The surface covered here belongs to a bacterial protein of the DUF6165 family, possibly a single domain of it. It is mostly helical, with a little loop, and mixes charged and polar side chains with nonpolar ones. The binder is an antibody Fv, made of heavy-chain and light-chain variable domains. Nothing here was tested at the bench: all structures and effects on binding are computed predictions.

Target sequence: MTDTILVPVSAGELIDKITILNIKQAQIADDAKLANIRYELAELEKVRARLIDSVGDAYAQIPALEQELTDVNLKLWNAEDAIRDLERDGNFGSAFVDVARSIYRLNDGRASAKRKINLALGSSIVEEKGYAQY

Starting design: VH: EVHLQQSGPELVKPGASVKMSCKTSGYSFDFLIMHWMKQSHGKSLEWIGGILTYNGYATYNQKFKVRATLTVGRSSSTAYMDLRSLTSEDSAVYYCVRWFSQDPSGRSVWGAGTTVTVSS VL: DIVLTQSPGSLTVSLGQRATISCRASESVIFDGENFLHWYQQKPGQSPKLLIYRASNLYFGIPARFNGSGSGTDFALTINPVEADDVATYFCQQDAGASKTFGGGTKLEIK

Folding the sequences together gives this model.
């Protein structure tokens, strides 16, 4: 276990990372990459299990919030995919602009969902964002 | 698993129009670019165009722009292609395709194809 | 549009022999330092299946007897040794530009 470094993260960050790994696991066909994804997911699920044990009944709020975060991250995954397709096509018209604008709005939604998780579980670690209000 | 289900075969007369469908299941339909391909019997594939499911914005191969129309039904997770003023040269298999651009392997998912036969 | 020219149009080989298919692009298919040229196999009644991505990378589940090479505008697919299951039409495809285009195809047959 010489490669494992323990970093304190918020509950929202943990759940966010789990949702992203689940999306990657469903979308990626490469066996070597899938093995790495499954390994990391298994490790983070152990961390989640300890979190559940620690917060008890407060965790009952989390499945709905995790689903909200999953929905946003899936839209982000698709939008990032679409914008790369448009970039390669040289298509910088209204489709590109609409997708680009949607990406930063979706990231605001992602940040909001993570914050809700942190507040529901009373996390003492606060993730600071540098995004301007708009 | 992502699956693209295409509508069944069409037999039409010259001058008619056809509307074919491509339903996405096993994956979110939001923010996809759905591509359409034409393959005449024994020939190569031609890109017809692509449509962004988020807002219905479509980009077309100039060859098809006058006669093809791409649309989406977001509530049904379905992409559509209308092809107008058909001739015998439009007899082909038409595929919907999704490419996963973030996957460096160039992964794509193809529908089984819709066979269009234009007969006199 | 980037035009892909494949040769030959058809190819007949004996089992166990080498088959080589070439693909030439009308302009470079390099985007962001990578060759966006791919190879597909299509059997009758089926949609195309990816064999080789980014010129030389073997797609998941594809046997090592398939090999892709080349860069920029000149590419080749080599099948060695050819097996009975390889009877199909092979296409190169690019997605470096505004349109996705395919080569004209090469029909592989066995003597």
């Amino acid at each position: 276990m010489t490669d494992t470094i323990l970093v304190p993260v918020s509950a929202g960050e943990l759940i966010d990372k789990i949702t992203i790994l689940n999306i990657k696991q469903a979308q990626i066909a490469d066996d070597a990459k899938l093995a790495n994804i499954r390994y990391e997911l298994a490790e983070l699920e152990k961390v989640r299990a300890r979190l559940i044990d620690s917060v008890g009944d407060a965790y009952a709020q989390i499945p709905a919030l995790e689903q909200e975060l999953t929905d946003v991250n899936l839209k982000l995954w698709n939008a990032e995919d679409a914008i790369r397709d448009l970039e390669r096509d040289g298509n910088f018209g209204s489709a590109f602009v609409d997708v680009a604008r949607s990406i930063y709005r979706l990231n605001d939604g992602r940040a909001s969902a993570k914050r809700k998780i942190n507040l529901a579980l009373g996390s003492s670690i606060v993730e600071e964002k540098g995004y301007a209000q708009y | 698993e992502v699956h693209l289900q295409q509508s069944g075969p069409e037999l039409v007369k010259p001058g008619a129009s056809v509307k074919m469908s491509c339903k996405t299941s096993g994956y979110s339909f939001d923010f996809l670019i759905m591509h359409w391909m034409k393959q005449s019997h024994g020939k190569s594939l031609e890109w017809i165009g692509g449509i962004l499911t988020y807002n219905g914005y479509a980009t077309y191969n100039q060859k098809f722009k006058v006669r093809a129309t791409l649309t989406v039904g977001r509530s049904s997770s379905t992409a559509y292609m209308d092809l107008r003023s058909l001739t015998s040269e439009d007899s082909a298999v038409y595929y919907c395709v999704r490419w996963f651009s973030q996957d460096p392997s160039g992964r794509s998912v193809w529908g089984a194809g819709t066979t269009v036969t234009v007969s006199s | 549009d980037i035009v892909l020219t494949q040769s030959p149009g058809s190819l007949t080989v004996s089992l166990g022999q080498r088959a080589t298919i070439s693909c030439r692009a009308s302009e470079s298919v390099i985007f962001d330092g990578e060759n966006f040229l791919h190879w597909y196999q299509q059997k009758p009644g089926q949609s195309p299946k990816l064999l080789i991505y980014r010129a030389s990378n073997l797609y998941f589940g594809i046997p090592a007897r398939f090999n892709g090479s080349g860069s920029g505008t000149d590419f080749a697919l080599t099948i060695n040794p050819v097996e009975a299951d390889d009877v199909a039409t092979y296409f190169c495809q690019q997605d470096a530009g505004a349109s996705k285009t395919f080569g004209g195809g090469t029909k592989l047959e066995i003597k």

Residues are numbered sequentially along each chain, not by an antibody scheme. Each variant is made from the best design so far and compared with it. At the outset that is the starting design, which cannot be placed on the target with confidence, so its contacts are unknown.

What does light-chain Phe31→Ala do, reducing an aromatic side chain in CDR-L1 to a methyl group?

Result: It is predicted to impair binding and is dropped. The ring may supply useful surface, but without a reliable pose no contact can explain the loss.

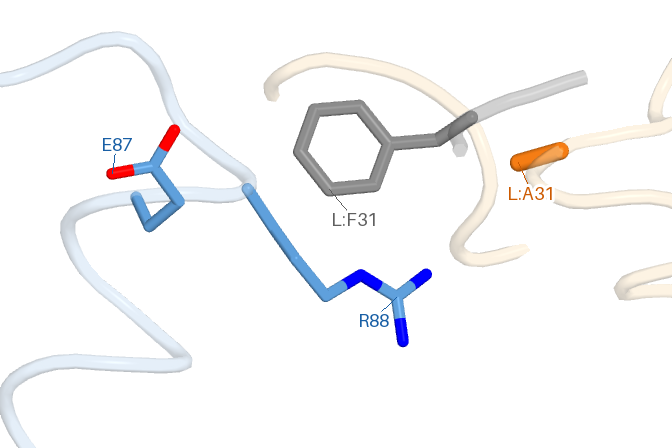
Light-chain Phe31→Ala near target Glu87 and Arg88, with the old side chain gray, the new one orange and target residues blue. The close-ups each come from a single predicted structure, whose polar contacts are dashed; the discussion ignores those that don't recur across predictions.

How does heavy-chain Ser101→Tyr fare, putting a large ring into CDR-H3?

Result: Predicted binding is essentially unchanged, and the placement remains uncertain. Serine stays.

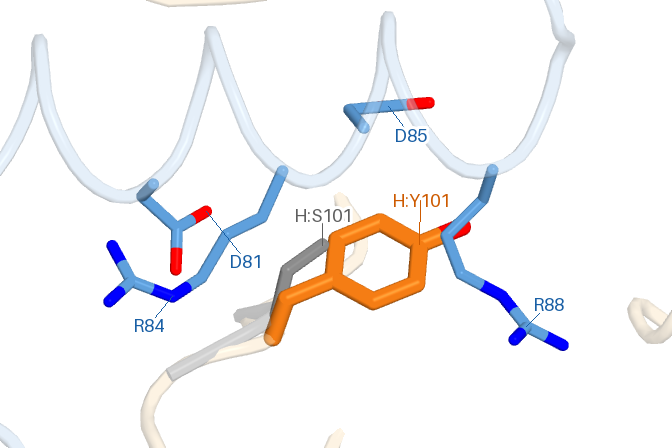
Heavy-chain Ser101→Tyr with target Asp81, Arg84, Asp85 and Arg88.

What about its neighbor, where heavy-chain Gln102→Arg adds a positive charge?

Result: Exchanging one long polar side chain for another makes no appreciable difference to predicted binding. The pose is still unresolved, and the mutation is set aside.

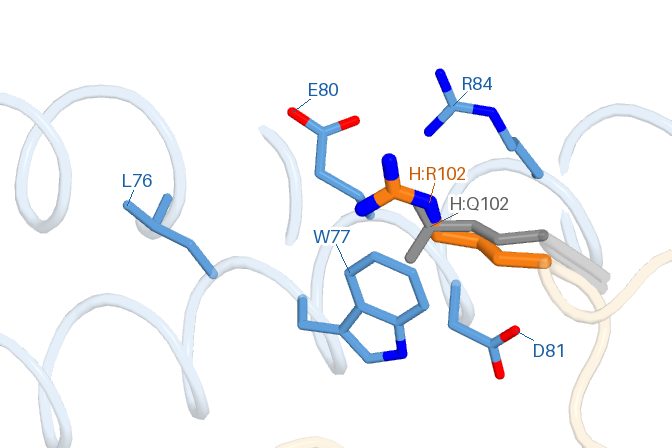
Heavy-chain Gln102→Arg with target Trp77, Glu80, Asp81 and Arg84.

What happens when light-chain Phe60→Val puts a small, branched side chain in CDR-L2?

Result: Binding is predicted to stay about level, again without a dependable pose. Phenylalanine remains.

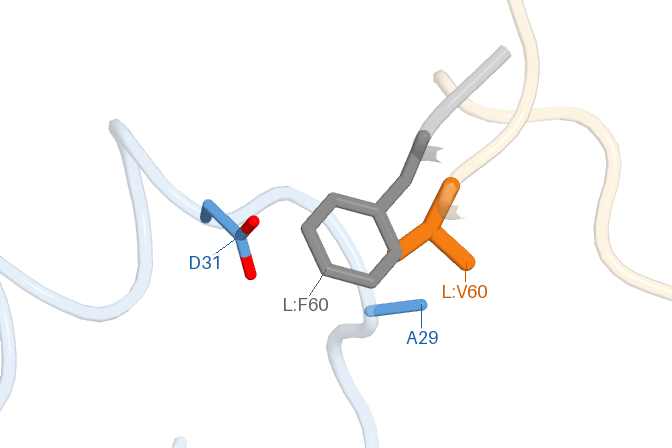
Light-chain Phe60→Val beside target Ala29 and Asp31.

How does CDR-L1 respond to light-chain Phe36→Gln, which trades a ring for a polar amide?

Result: This variant is predicted to diminish binding and is discarded. Lost nonpolar surface is a possible cause, though no trustworthy contacts are available to check it.

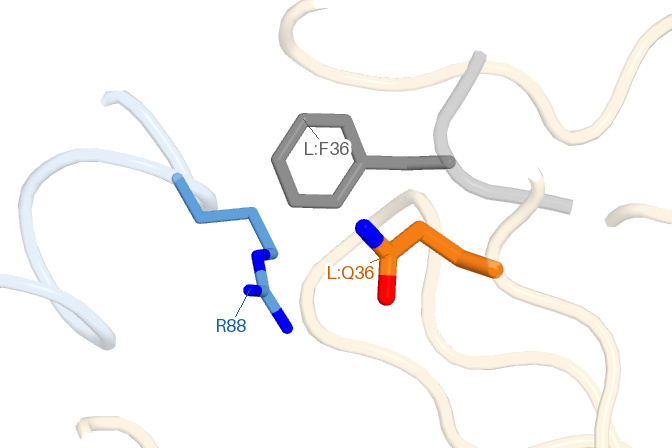
Light-chain Phe36→Gln beside target Arg88.

What does heavy-chain Ser101→Asn do, keeping this CDR-H3 position small and polar?

Result: Like tyrosine, asparagine leaves predicted binding much as it was and the pose in doubt. It is not kept.

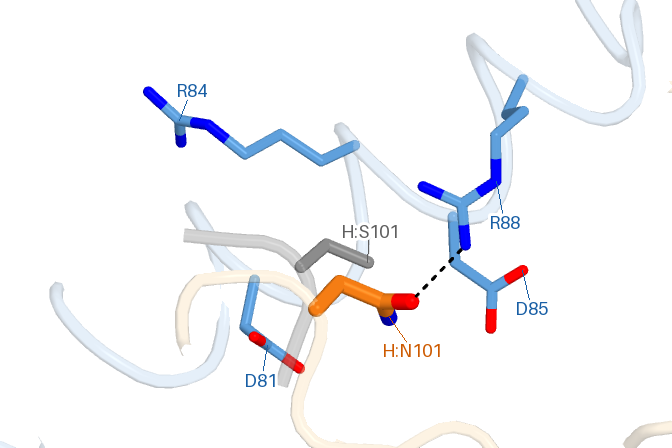
Heavy-chain Ser101→Asn with target Asp81, Arg84, Asp85 and Arg88.

And light-chain Phe60→Leu, which removes the CDR-L2 ring but retains more bulk than valine?

Result: No real change in binding is predicted, so the starting design stands. With the binder still not firmly placed, these ties say little about what the position needs.

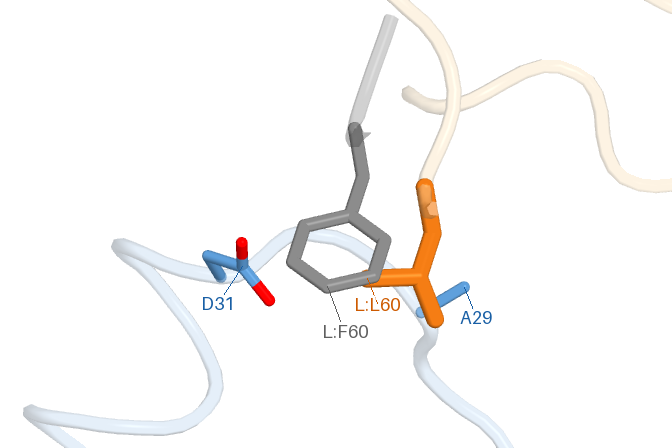
Light-chain Phe60→Leu beside target Ala29 and Asp31.

What follows from heavy-chain Gln102→Gly, which removes a CDR-H3 side chain altogether?

Result: The mutation is predicted to improve binding greatly, and this becomes the best design so far. The binder now has a credible pose, yet Gly102 only grazes target Arg88, so its own contacts cannot account for the gain. Glycine may relieve crowding, or let the loop bend in a way that neither glutamine nor arginine allows.

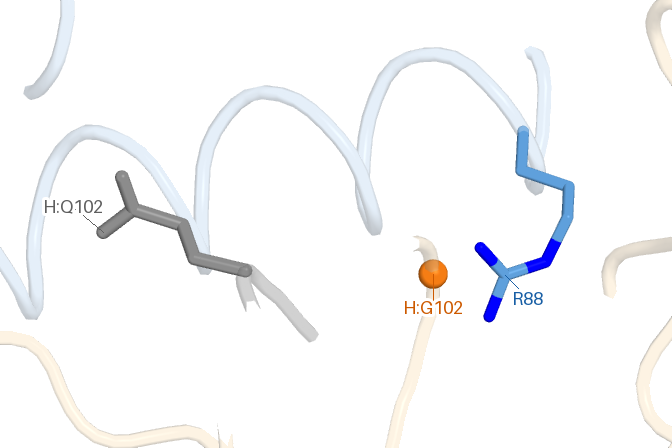
Heavy-chain Gln102→Gly near target Arg88, with the earlier binder overlaid on the variant's pose.

In CDR-L3, light-chain Asp95 forms a salt bridge and a backbone hydrogen bond with target Arg88. What does Asp95→Ser do?

Result: Predicted binding is sharply diminished, and aspartate stays. The backbone hydrogen bond survives, but the salt bridge is gone. Serine is both neutral and shorter, however, so this variant cannot separate the role of charge from that of size and shape.

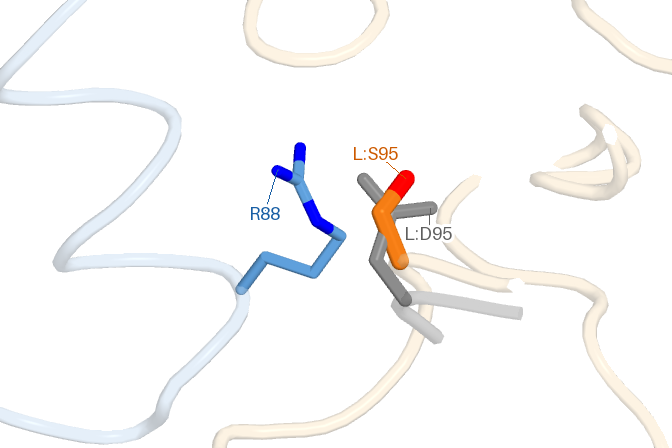
Light-chain Asp95→Ser beside target Arg88.

Heavy-chain Asn55, in CDR-H2, hydrogen-bonds to target Asp98. How does Asn55→Tyr compare?

Result: Tyrosine is predicted to boost binding and is carried forward. It rests against target Asp98 and hydrogen-bonds to that residue's backbone and to target Ser102. Nearby, heavy-chain Tyr57 gains packing against target Ser94 and Asp98, plus a hydrogen bond to the latter. In exchange, heavy-chain Leu52 loses contact with target Ala95, and heavy-chain Tyr54 gives up its bond to Ser102. Tyrosine probably suits this polar helix because its ring covers surface while its hydroxyl can still hydrogen-bond.

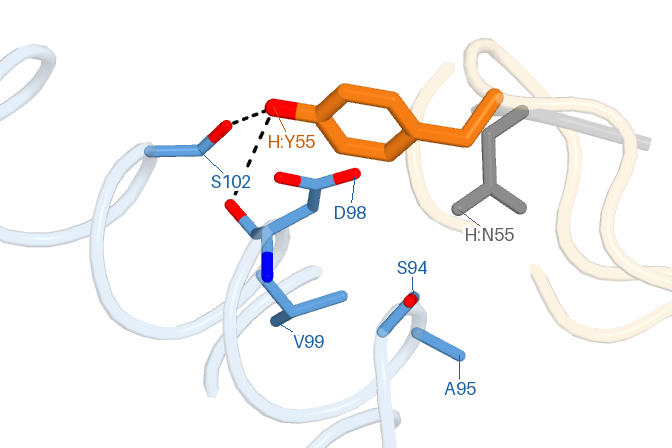
Heavy-chain Asn55→Tyr with target Ser94, Ala95, Asp98, Val99 and Ser102.

Heavy-chain Trp99, at the base of CDR-H3, makes no lasting contact with the target. What is the effect of Trp99→Leu?

Result: The change is predicted to improve binding, and it joins the best design so far. Leucine has no stable target contact either, but heavy-chain Phe100 now lies against target Ala29, and heavy-chain Pro104 gains packing and a backbone hydrogen bond with target Trp77. The effect looks indirect: a smaller hydrophobic residue at the base may let the loop settle against the target.

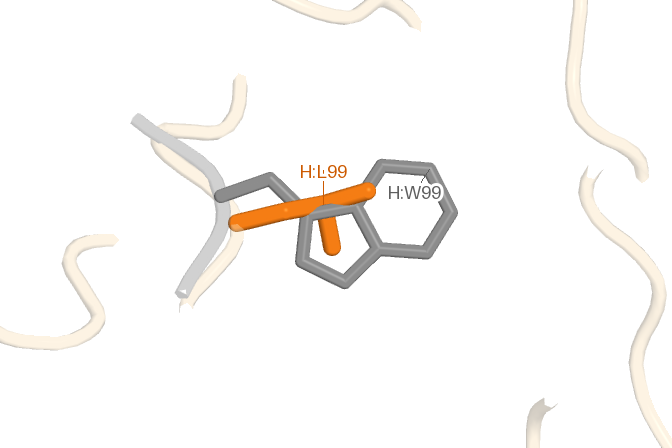
Heavy-chain Trp99→Leu, with no target residue near enough to show.

In CDR-H1, heavy-chain Ser28 sits against target Leu74. What does the extra methyl group of Ser28→Thr bring?

Result: Binding is predicted to hold steady, and serine is retained. Threonine trades the Leu74 contact for a backbone hydrogen bond to target Asn78, apparently an even exchange.

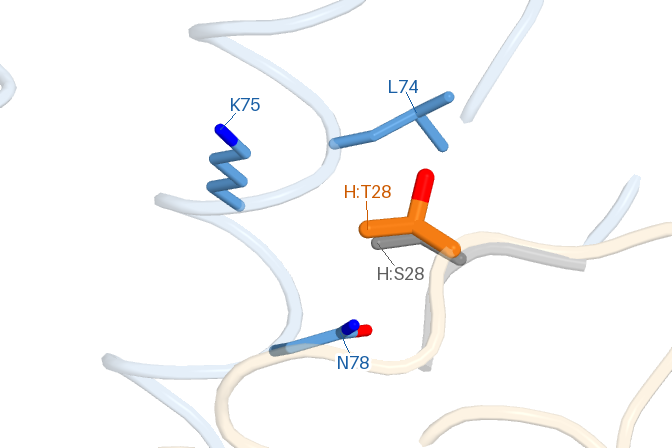
Heavy-chain Ser28→Thr with target Leu74, Lys75 and Asn78.

Heavy-chain Phe31, also in CDR-H1, nestles among target Lys75, Asn78, Ala79, Ser102 and Leu106. What happens with Phe31→Tyr?

Result: The two are about equal in predicted binding, so phenylalanine stays. Tyrosine touches the same residues and adds no hydrogen bond, suggesting that the shared ring does the work.

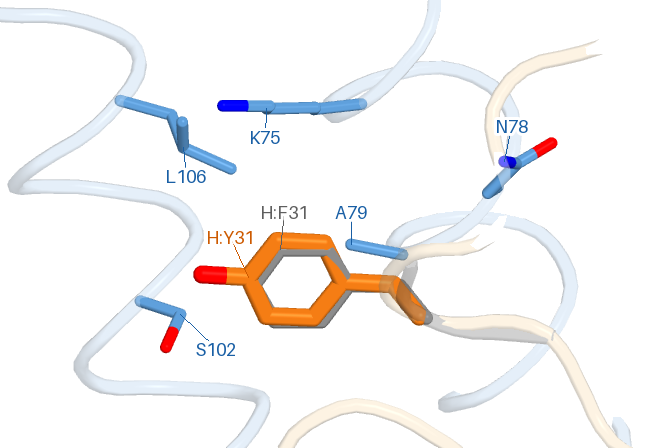
Heavy-chain Phe31→Tyr among target Lys75, Asn78, Ala79, Ser102 and Leu106.

Heavy-chain Arg98, at the start of CDR-H3, just brushes target Gln27. How does Arg98→Leu fare?

Result: It is predicted to impair binding and is not adopted. Leucine makes no persistent target contact. Although heavy-chain Arg107 gains a hydrogen bond to Gln27, the loop loses the packing of Phe100 on target Ala29, the salt bridge from Asp103 to target Lys33, and the backbone bond from Pro104 to target Trp77. Arginine probably helps hold CDR-H3 in shape.

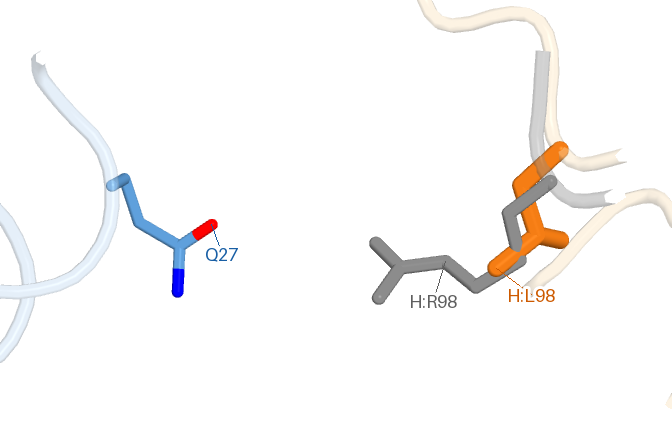
Heavy-chain Arg98→Leu near target Gln27.

Back at light-chain Asp95, with its salt bridge and backbone bond to target Arg88, what does Asp95→Asn do?

Result: Predicted binding hardly moves, and aspartate is kept. As with serine, the backbone bond remains and the salt bridge disappears. CDR-H3 also shifts: heavy-chain Ser101 gains a backbone bond to Arg88, Ser105 takes over from Pro104 against target Trp77, and Asp103 loses its salt bridge to target Lys33.

The charge at light-chain position 95 therefore seems dispensable in this setting. Asparagine may preserve a shape that serine cannot, or the new contacts may compensate. Serine was also tried before two of the retained mutations, which limits the comparison.

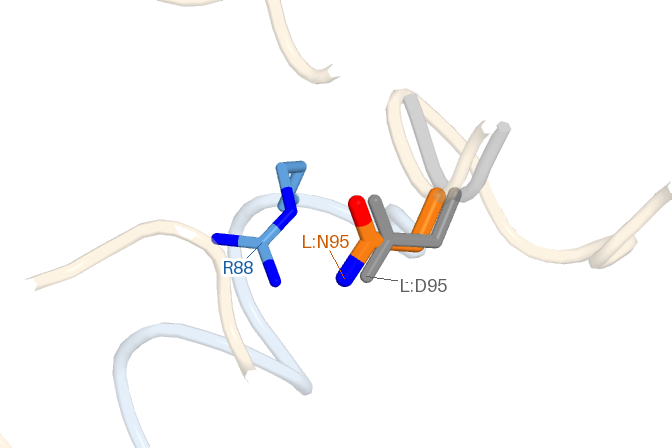
Light-chain Asp95→Asn beside target Arg88.

Light-chain Leu58, in CDR-L2, makes only glancing contact with target Ala29. What comes of Leu58→Ile?

Result: The swap is predicted to be neutral for binding and is left out. Isoleucine skims Ala29 just as lightly, so branching probably matters little at this edge.

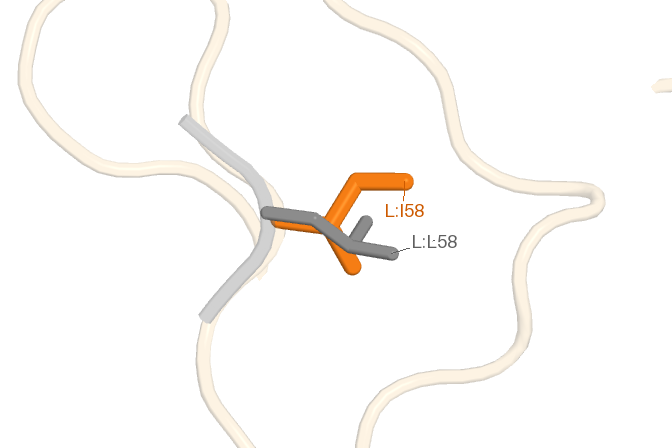
Light-chain Leu58→Ile, with no target residue close enough to draw.

Light-chain Phe31 now lies against target Glu87 and Arg88. What does Phe31→Glu do between these opposite charges?

Result: Glutamate is predicted to diminish binding, so the ring stays. The new side chain finds no steady partner. Farther away, heavy-chain Asp103 loses its salt bridge to target Lys33, and heavy-chain Pro104 loses its hold on target Trp77. Repulsion from Glu87 may contribute, but alanine also fared worse here, so the simpler inference is that the position benefits from a broad ring lying on these long side chains.

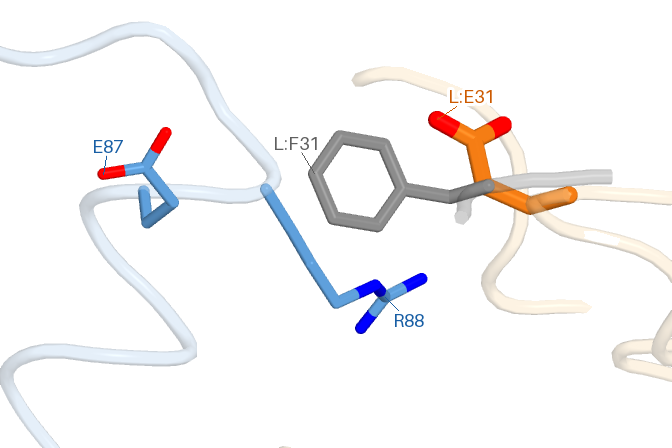
Light-chain Phe31→Glu beside target Glu87 and Arg88.

The best design overall carries heavy-chain Gln102→Gly, Asn55→Tyr and Trp99→Leu, with the light chain unchanged. It is predicted to bind far better than the start, and its interface is modelled with confidence.

Final design: VH: EVHLQQSGPELVKPGASVKMSCKTSGYSFDFLIMHWMKQSHGKSLEWIGGILTYYGYATYNQKFKVRATLTVGRSSSTAYMDLRSLTSEDSAVYYCVRLFSGDPSGRSVWGAGTTVTVSS VL: DIVLTQSPGSLTVSLGQRATISCRASESVIFDGENFLHWYQQKPGQSPKLLIYRASNLYFGIPARFNGSGSGTDFALTINPVEADDVATYFCQQDAGASKTFGGGTKLEIK

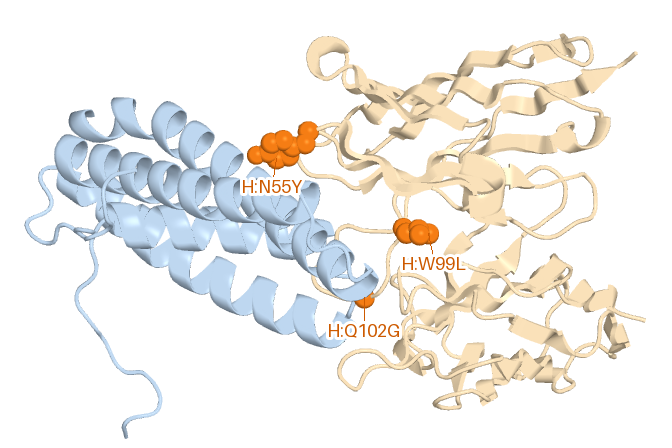
The final complex, with the target pale blue, the binder pale orange and side chains that differ from the start as orange spheres.

So what does this target want from a binder? On its helices, the predictions favor aromatic side chains. Heavy-chain Tyr27 and Phe31 gather around target Asn78, and either phenylalanine or tyrosine serves at position 31. Heavy-chain Tyr55 and Tyr57 combine packing with hydrogen bonds around target Asp98. Target Arg88 is met by the rings of light-chain Phe31 and Phe36, a hydrogen bond from heavy-chain Ser101, and light-chain Asp95, where asparagine also serves. Beside it, light-chain Lys100 pairs with target Asp89.

Around the target's loop, the modelled interface uses heavy-chain Phe100 and light-chain Tyr59 and Phe60 to cover Ala29. Heavy-chain Arg107 bonds to the target backbone at Gln25, Ala26 and Ile28, while heavy-chain Asp103 pairs with target Lys33 despite the like charge of target Asp30 nearby. Heavy-chain Pro104 rests on target Trp77. The preferred CDR-H3 has arginine at 98, leucine at 99 and glycine at 102, which hardly touch the target and probably shape the loop.

The predictions argue against alanine or glutamate at light-chain 31, glutamine at light-chain 36, serine at light-chain 95 and leucine at heavy-chain 98. Above all, they favor keeping the rings beside target Arg88 and avoiding a long side chain at heavy-chain 102.